# Side-chain replacements in a nanobody directed at a ChrR-like cupin

The target is a ChrR-like cupin domain-containing protein from Pedobacter ginsenosidimutans: MKYQHIKPEDFIWMESEIGIQTARFSDFGVIMSVVRGKKGTTSKSHSHSEGSYIFIVSGKVKIDEFILEPGTAGACRPGAGHYQQTFLEDSEYIVCRSAKDSITLEEV

The starting binder is a nanobody (VHH) of 122 residues: QVQLQESGGGLVQAGGSLRLSCAVSGSIASSYNVGWYRQAPGKQREFVASIDFDGFLIYRDSVKGRFTISRDNAKNTVYLQMNSLKPEDTAVYYCNAKLYKRGRGPSKTDYWGQGTQVTVSS

In silico complex, binder last:
Amino acid sequence: MKYQHIKPEDFIWMESEIGIQTARFSDFGVIMSVVRGKKGTTSKSHSHSEGSYIFIVSGKVKIDEFILEPGTAGACRPGAGHYQQTFLEDSEYIVCRSAKDSITLEEV
Amino acid sequence: QVQLQESGGGLVQAGGSLRLSCAVSGSIASSYNVGWYRQAPGKQREFVASIDFDGFLIYRDSVKGRFTISRDNAKNTVYLQMNSLKPEDTAVYYCNAKLYKRGRGPSKTDYWGQGTQVTVSS
């Protein structure tokens, strides 16, 4: 079957950091992540091995010096250096990456 | 209930390799993520690497490229292959399992193993 979906009640939500929740849907060689962030939360610096496309669904998210509002699409290059995100409002976005992606956490 | 048993620790010279195993047993029908943490004397326990239920990988920067985490679901065992070991990798290594339920928000139960000593001599 060429089509797949997941219902909201069937996601597995992980609190990846305090104030940041993530659920992943992975099929056909792509990971789609749904990310929720509470206003005032700043993520730990990290990097991804694969490039990504991001779409802001709601709220307002600052990624490094950029402020992203709903409807904004973005892309990050594979292996891009450390970047940090801050949720200026309660926010939700989706991000898609290759299923081969991995995260490297920056030491503090 | 879930039990974790680490094995594979030992004494090795710098530049050497070890493979740690974490055998997961008990009621494991839930989705679970497995992580390795380590603690040296007088220091806080620190994250090393993890593999999520869907295969997603996370590494601590200082071990990326030297350590590889992998999962054998048929054996309910997670491995940490540690190559190019350095004296600063000396620690007790702990396995952690985080069990999650499906739903509209997060839920998590943590389980920890007893630890296995890794000593890297210079």

Numbering is sequential along each chain and follows no antibody scheme. The site has two main parts. The binder's CDR2 and neighbouring framework pair with the target strand from Ile103 to Leu105, while binder Asp52 and Asp54 form salt bridges with target Arg24. CDR3 lies along the target segment from Pro8 to Met14.

All structures and effects reported here come from computation, and none is measured. Each round makes replacements in the reference, the best design so far, and is compared with it.

## Round 1: F56N and Y100F

With F56N and Y100F installed, the nanobody is predicted to be a far inferior binder. In the reference, binder Phe56 rests against target Arg24, Ile31 and the stretch from Asp101 to Ile103, while binder Tyr100 covers target Ile12 and Met14. The variant cannot be placed reliably. Polar asparagine may suit the isoleucines poorly, although loss of the tyrosine hydroxyl could also contribute.

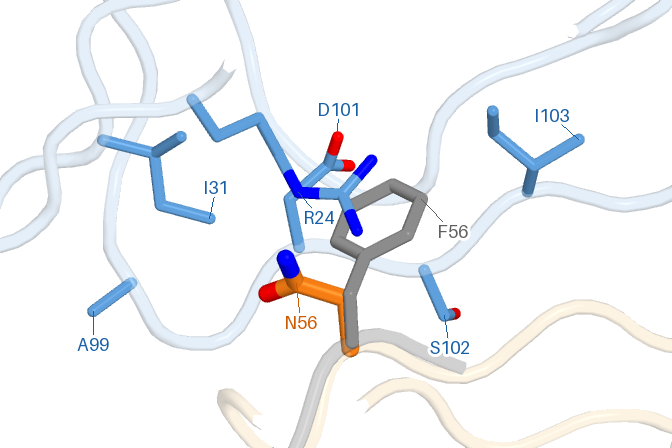
F56N laid onto the earlier pose near target Arg24, Ile31 and Ile103, with the old side chain gray, the new one orange and target residues blue. Here and below, any dashes link polar atoms that lie close in one sampled model; the text goes by what most predictions agree on, which may be fewer bonds.

## Round 2: L57P and K101R

With L57P and K101R introduced, predicted affinity falls sharply. Binder Leu57 hydrogen-bonds backbone to backbone with target Ile103, whereas binder Lys101 only grazes target Phe11 and Ile12. No dependable pose emerges. Proline lacks an amide hydrogen and restricts the backbone, so disrupted strand pairing is a plausible cause.

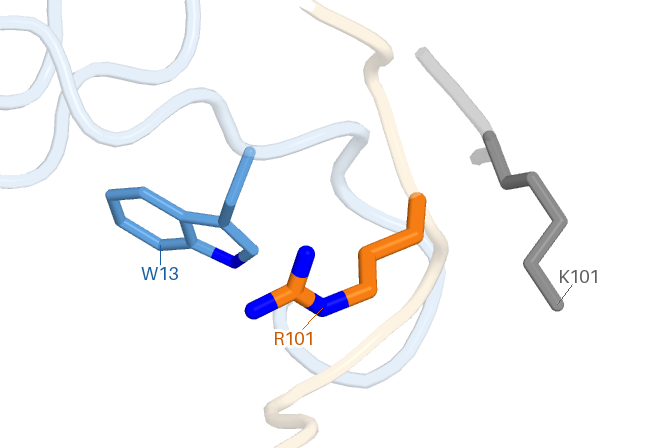
K101R with target Trp13.

## Round 3: F56L and G105D

Under F56L and G105D, the modelled interaction is favoured, and this variant becomes the reference. Binder Leu56 keeps contact with target Arg24 and Ile103 but gives up the wider reach of phenylalanine. Binder Asp105 brushes target Arg36 as well as Trp13, and binder Gly103 loses its backbone hydrogen bond to Trp13. These contacts do not readily explain the gain.

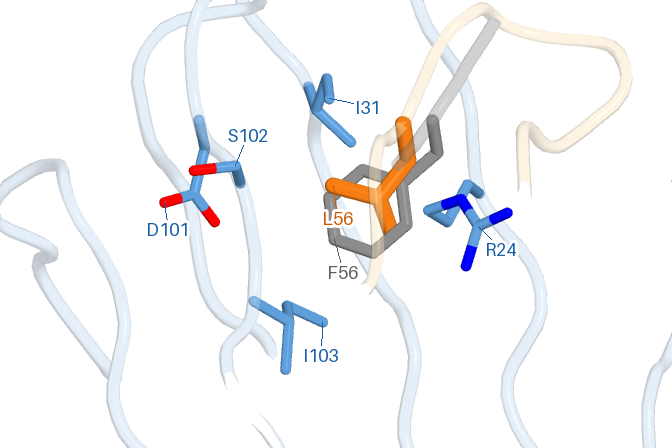
F56L among target Arg24, Ile31, Asp101, Ser102 and Ile103.

## Round 4: D52Y and R104H

Carrying D52Y and R104H, the binder is expected to hold the target about as tightly as the reference, which stays. Binder Tyr52 trades the salt bridge with target Arg24 for packing against Arg24 and Met14. Binder His104 loses the salt bridge with target Glu9, yet lies against Pro8 and Glu9 and keeps the backbone hydrogen bond to Arg36. The pair of salt bridges thus appears replaceable.

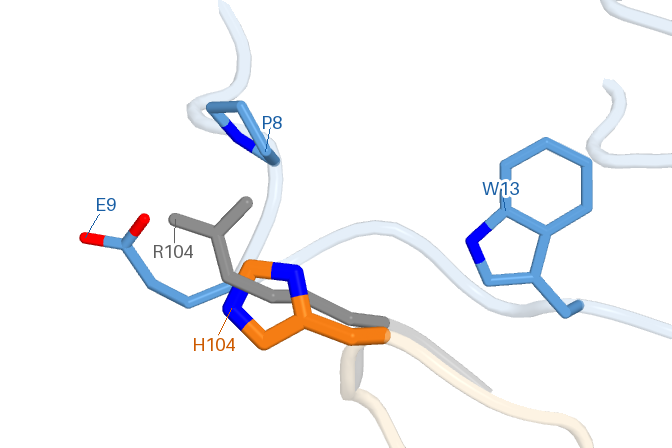
R104H beside target Pro8, Glu9 and Trp13.

## Round 5: D52Y and L57T

After D52Y and L57T, the binder is predicted to bind more tightly, and both replacements are carried forward. Binder Tyr52 again exchanges its salt bridge for contact with target Met14 and Arg24. Binder Thr57 preserves the pairing with target Ile103 and hydrogen-bonds to Ser102, which leucine merely leaned against. A small hydroxyl side chain seems well matched to this polar neighbour, though its effect is not isolated. Elsewhere, binder Arg104 gains a backbone hydrogen bond to target Trp13.

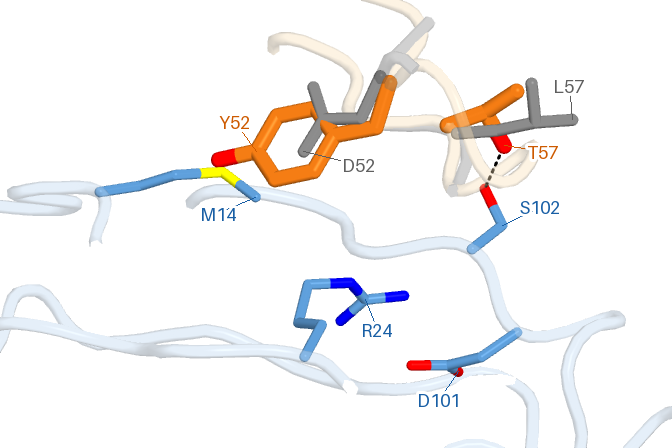
L57T and D52Y with target Met14, Arg24, Asp101 and Ser102.

## Round 6: D54I and R104A

With D54I and R104A installed, the model predicts a far inferior binder. The replacements remove the charges that pair binder Asp54 with target Arg24 and binder Arg104 with target Glu9, and the variant finds no trustworthy position. Since His104 was tolerated in round 4, the loss of Asp54 or of bulk at position 104 may matter more than the positive charge.

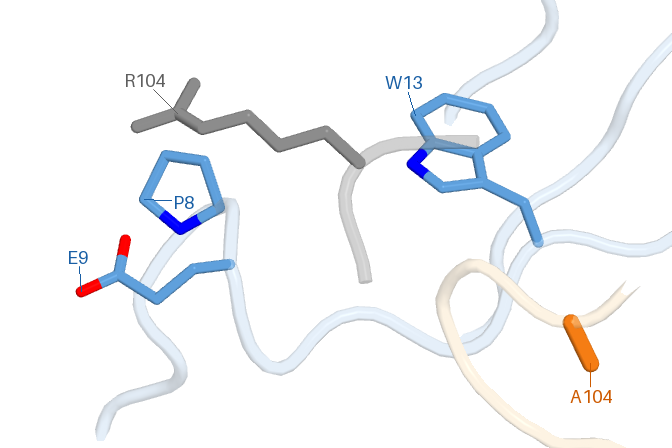
R104A laid onto the earlier pose near target Pro8, Glu9 and Trp13.

## Round 7: Y52F, L56D and Y100H

With Y52F, L56D and Y100H introduced, computed affinity drops steeply. In the reference, binder Tyr52 and Tyr100 both meet target Met14, and binder Leu56 sits against target Arg24, Asp101 and Ile103. The variant's placement is uncertain. Aspartate at position 56 would bring negative charge beside Asp101 and a hydrophobic isoleucine, a possible cause among the three.

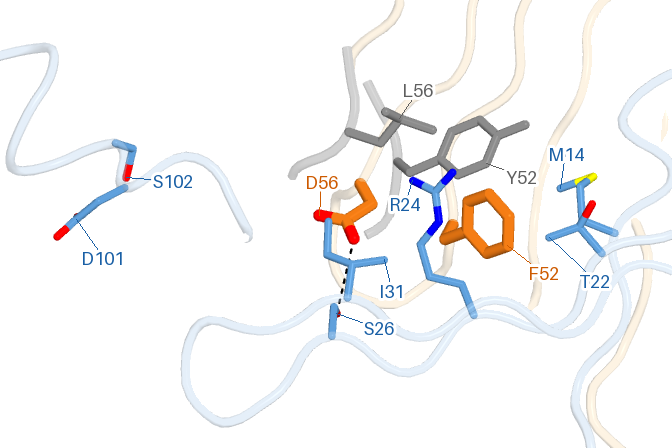
L56D and Y52F near target Met14, Arg24, Ile31 and Asp101.

## Round 8: D54W, R102L and D105Y

Under D54W, R102L and D105Y, the predicted interaction is strongly disfavoured. In the reference, binder Asp54, Arg102 and Asp105 form salt bridges with target Arg24, Asp10 and Arg36, respectively. Uncharged side chains cannot reproduce these, which may explain why no credible complex forms.

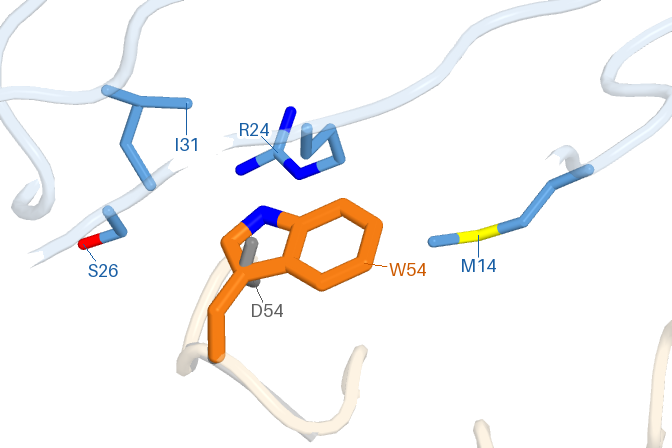
D54W laid onto the earlier pose near target Met14, Arg24, Ser26 and Ile31.

## Round 9: G103S and R104N

With G103S and R104N, the binder is expected to hold the target far more loosely. Binder Gly103 hydrogen-bonds to the backbone of target Glu9 and Phe11, but Ser103 only skims Phe11 and Trp13, and Asn104 makes no lasting contact. Binder Arg102 also leaves target Ile12, and binder Pro106 leaves target Trp13 and Gln21. The loop may need glycine's conformational freedom to lie against this segment.

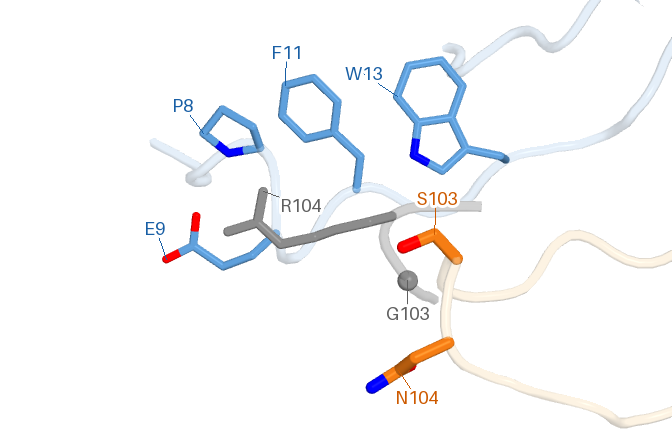
G103S and R104N with target Pro8, Glu9, Phe11 and Trp13.

## Round 10: Y100W and S107Q

After Y100W and S107Q, the binder is predicted to bind much as before, and the reference stays. Binder Trp100 covers target Met14 and Glu15, where tyrosine covered Ile12 and Met14, and binder Ser31 now meets Ile12. Binder Gln107, like serine, scarcely reaches target Trp13. The new packing may offset the CDR3 backbone hydrogen bonds lost to target Glu9 and Trp13.

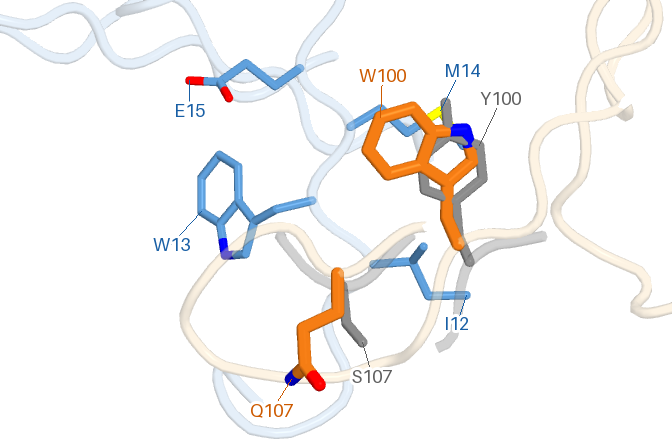
Y100W and S107Q along target Ile12, Trp13, Met14 and Glu15.

## Round 11: L56F and G103L

With L56F and G103L installed, the nanobody is modelled as a far inferior binder. Binder Phe56 regains target Ile31 and Ser102, but binder Thr57 loses its hydrogen bonds to Ser102. Binder Leu103 leans on target Trp13 and forfeits the backbone bonds to Glu9 and Phe11. As in round 9, a side chain at this position seems to obstruct the close approach of the backbones.

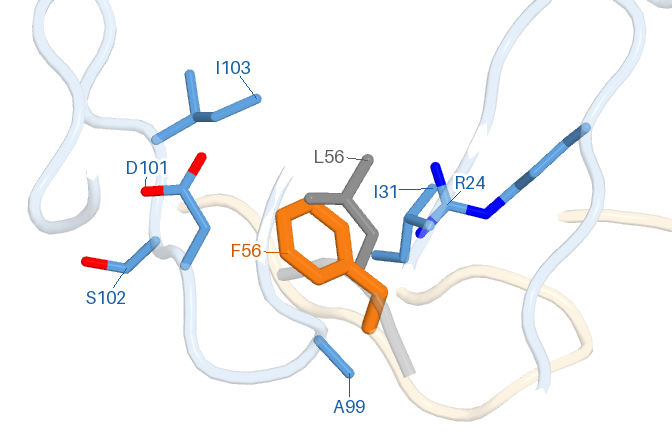
L56F among target Arg24, Ile31, Asp101, Ser102 and Ile103.

## Round 12: G103Y, R104G and D105G

With G103Y, R104G and D105G introduced, predicted affinity falls markedly. Binder Tyr103 makes only glancing contact with target Phe11, and neither new glycine stays on the target. The backbone bonds of position 103 and the salt bridges to target Glu9 and Arg36 disappear. Binder Arg102 and Pro106 lose packing too, suggesting that the tip of CDR3 pulls away as a unit.

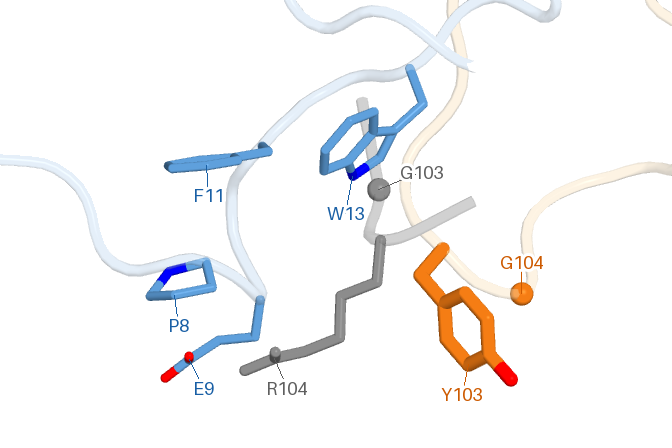
G103Y and R104G with target Pro8, Glu9, Phe11 and Trp13.

## Round 13: D54Y and S107M

Under D54Y and S107M, the computed interaction is heavily disfavoured, and the binder's position cannot be settled. Binder Ser107 is marginal to the interface and tolerated glutamine in round 10. Suspicion therefore falls on the loss of binder Asp54 and its salt bridge with target Arg24, shared with rounds 6 and 8.

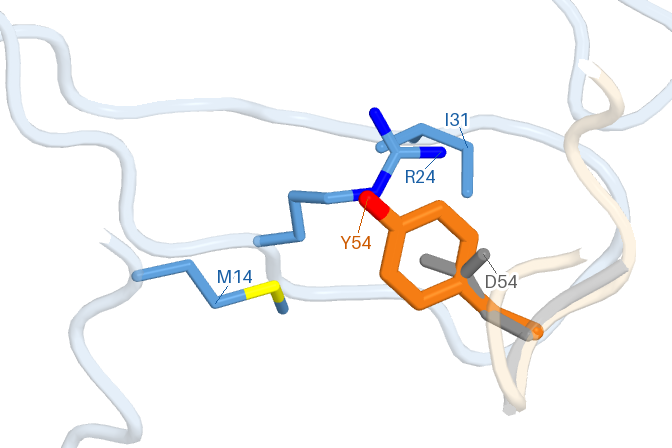
D54Y laid onto the earlier pose near target Met14, Arg24 and Ile31.

## Round 14: Y52D and L56F

With Y52D and L56F, both returns to starting residues, the binder is expected to hold the target more loosely. Binder Asp52 recovers the salt bridge with target Arg24 but gives up Met14, and binder Phe56 again reaches target Ile31 and Ser102. Broader contact evidently need not help, and tyrosine with leucine may simply fit better around Arg24.

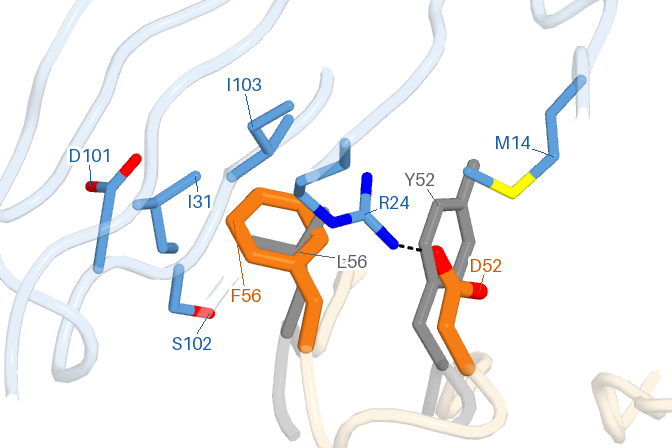
L56F and Y52D around target Met14, Arg24, Ile31 and Ile103.

## Round 15: S31P, D105G and K108Y

After S31P, D105G and K108Y, the binder is predicted to bind more tightly, and the variant becomes the reference. Binder Pro31 in CDR1 sets its nonpolar ring against target Ile12, which serine only brushed. Binder Gly105 surrenders the salt bridge with target Arg36, and position 108 makes no stable contact as either residue. Meanwhile target Glu17 joins the interface, resting against binder Phe47 and hydrogen-bonding with binder Ser50 and Tyr52. These additions may account for the gain, but no single replacement can be credited.

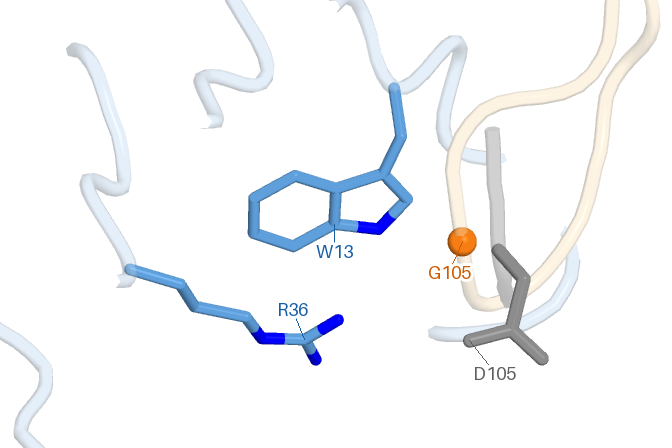
D105G near target Trp13 and Arg36.

## Round 16: L56F and T57K

With L56F and T57K installed, the prediction is for a far inferior binder. Binder Phe56 adds contact with target Ser102. Binder Lys57 keeps the backbone pairing with target Ile103 but loses threonine's hydrogen bonds to Ser102, and binder Tyr52 no longer rests against target Glu17. The result is consistent with a preference for compact side chains on this part of CDR2.

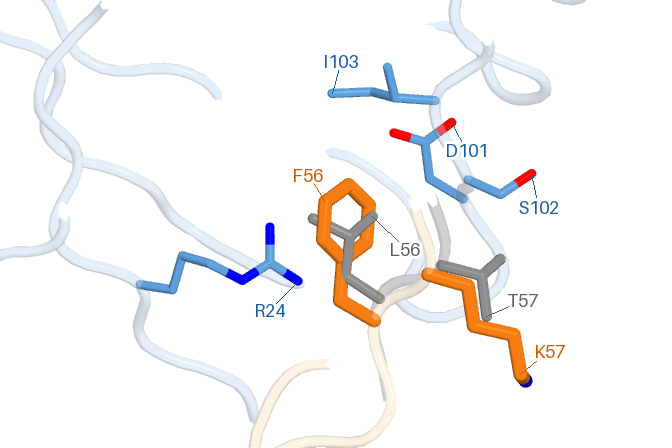
L56F and T57K with target Arg24, Asp101, Ser102 and Ile103.

## The final design and the target's preferences

The best design is that of round 15, which differs from the start by S31P, D52Y, F56L, L57T and K108Y. Its interface is modelled with confidence, and it is predicted to bind far better than the starting nanobody.

Its sequence is: QVQLQESGGGLVQAGGSLRLSCAVSGSIASPYNVGWYRQAPGKQREFVASIYFDGLTIYRDSVKGRFTISRDNAKNTVYLQMNSLKPEDTAVYYCNAKLYKRGRGPSYTDYWGQGTQVTVSS

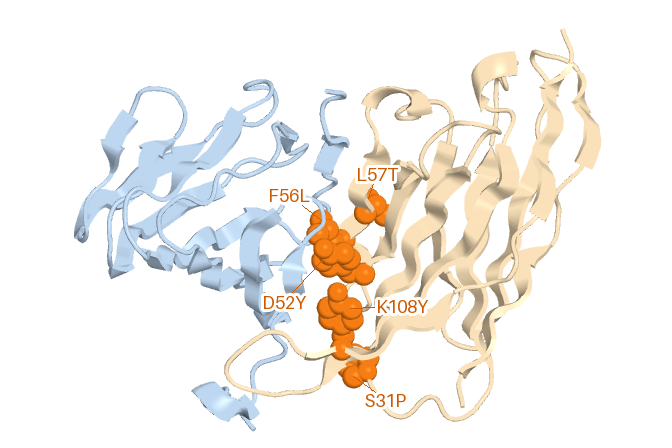
The whole final complex, with the target pale blue, the binder pale orange and side chains that differ from the start as orange spheres.

The predictions favour a binder that pairs with target Ile103 and Leu105 through the backbone of positions 57 and 59, with framework Arg60 and Ser62 engaging target Glu107. Threonine at binder position 57 complements target Ser102. Around target Arg24, they favour an acidic residue at binder position 54, a moderately sized hydrophobic one at 56, and tyrosine at 52, which also reaches target Met14 and Glu17.

Target Ile12 and Met14 suit nonpolar rings, supplied by binder Pro31, Phe53 and tyrosine or tryptophan at position 100. In CDR3, glycine is favoured at position 103 for backbone bonding to target Glu9 and Phe11, with arginine or histidine at 104 against target Pro8. The salt bridge from binder position 105 appears dispensable.

Because every replacement came with others, these preferences remain inferences. On that basis, the predictions argue against removing binder Asp54, placing polar residues at position 56 or proline or lysine at 57, shortening the side chain at 104, and adding a side chain at 103.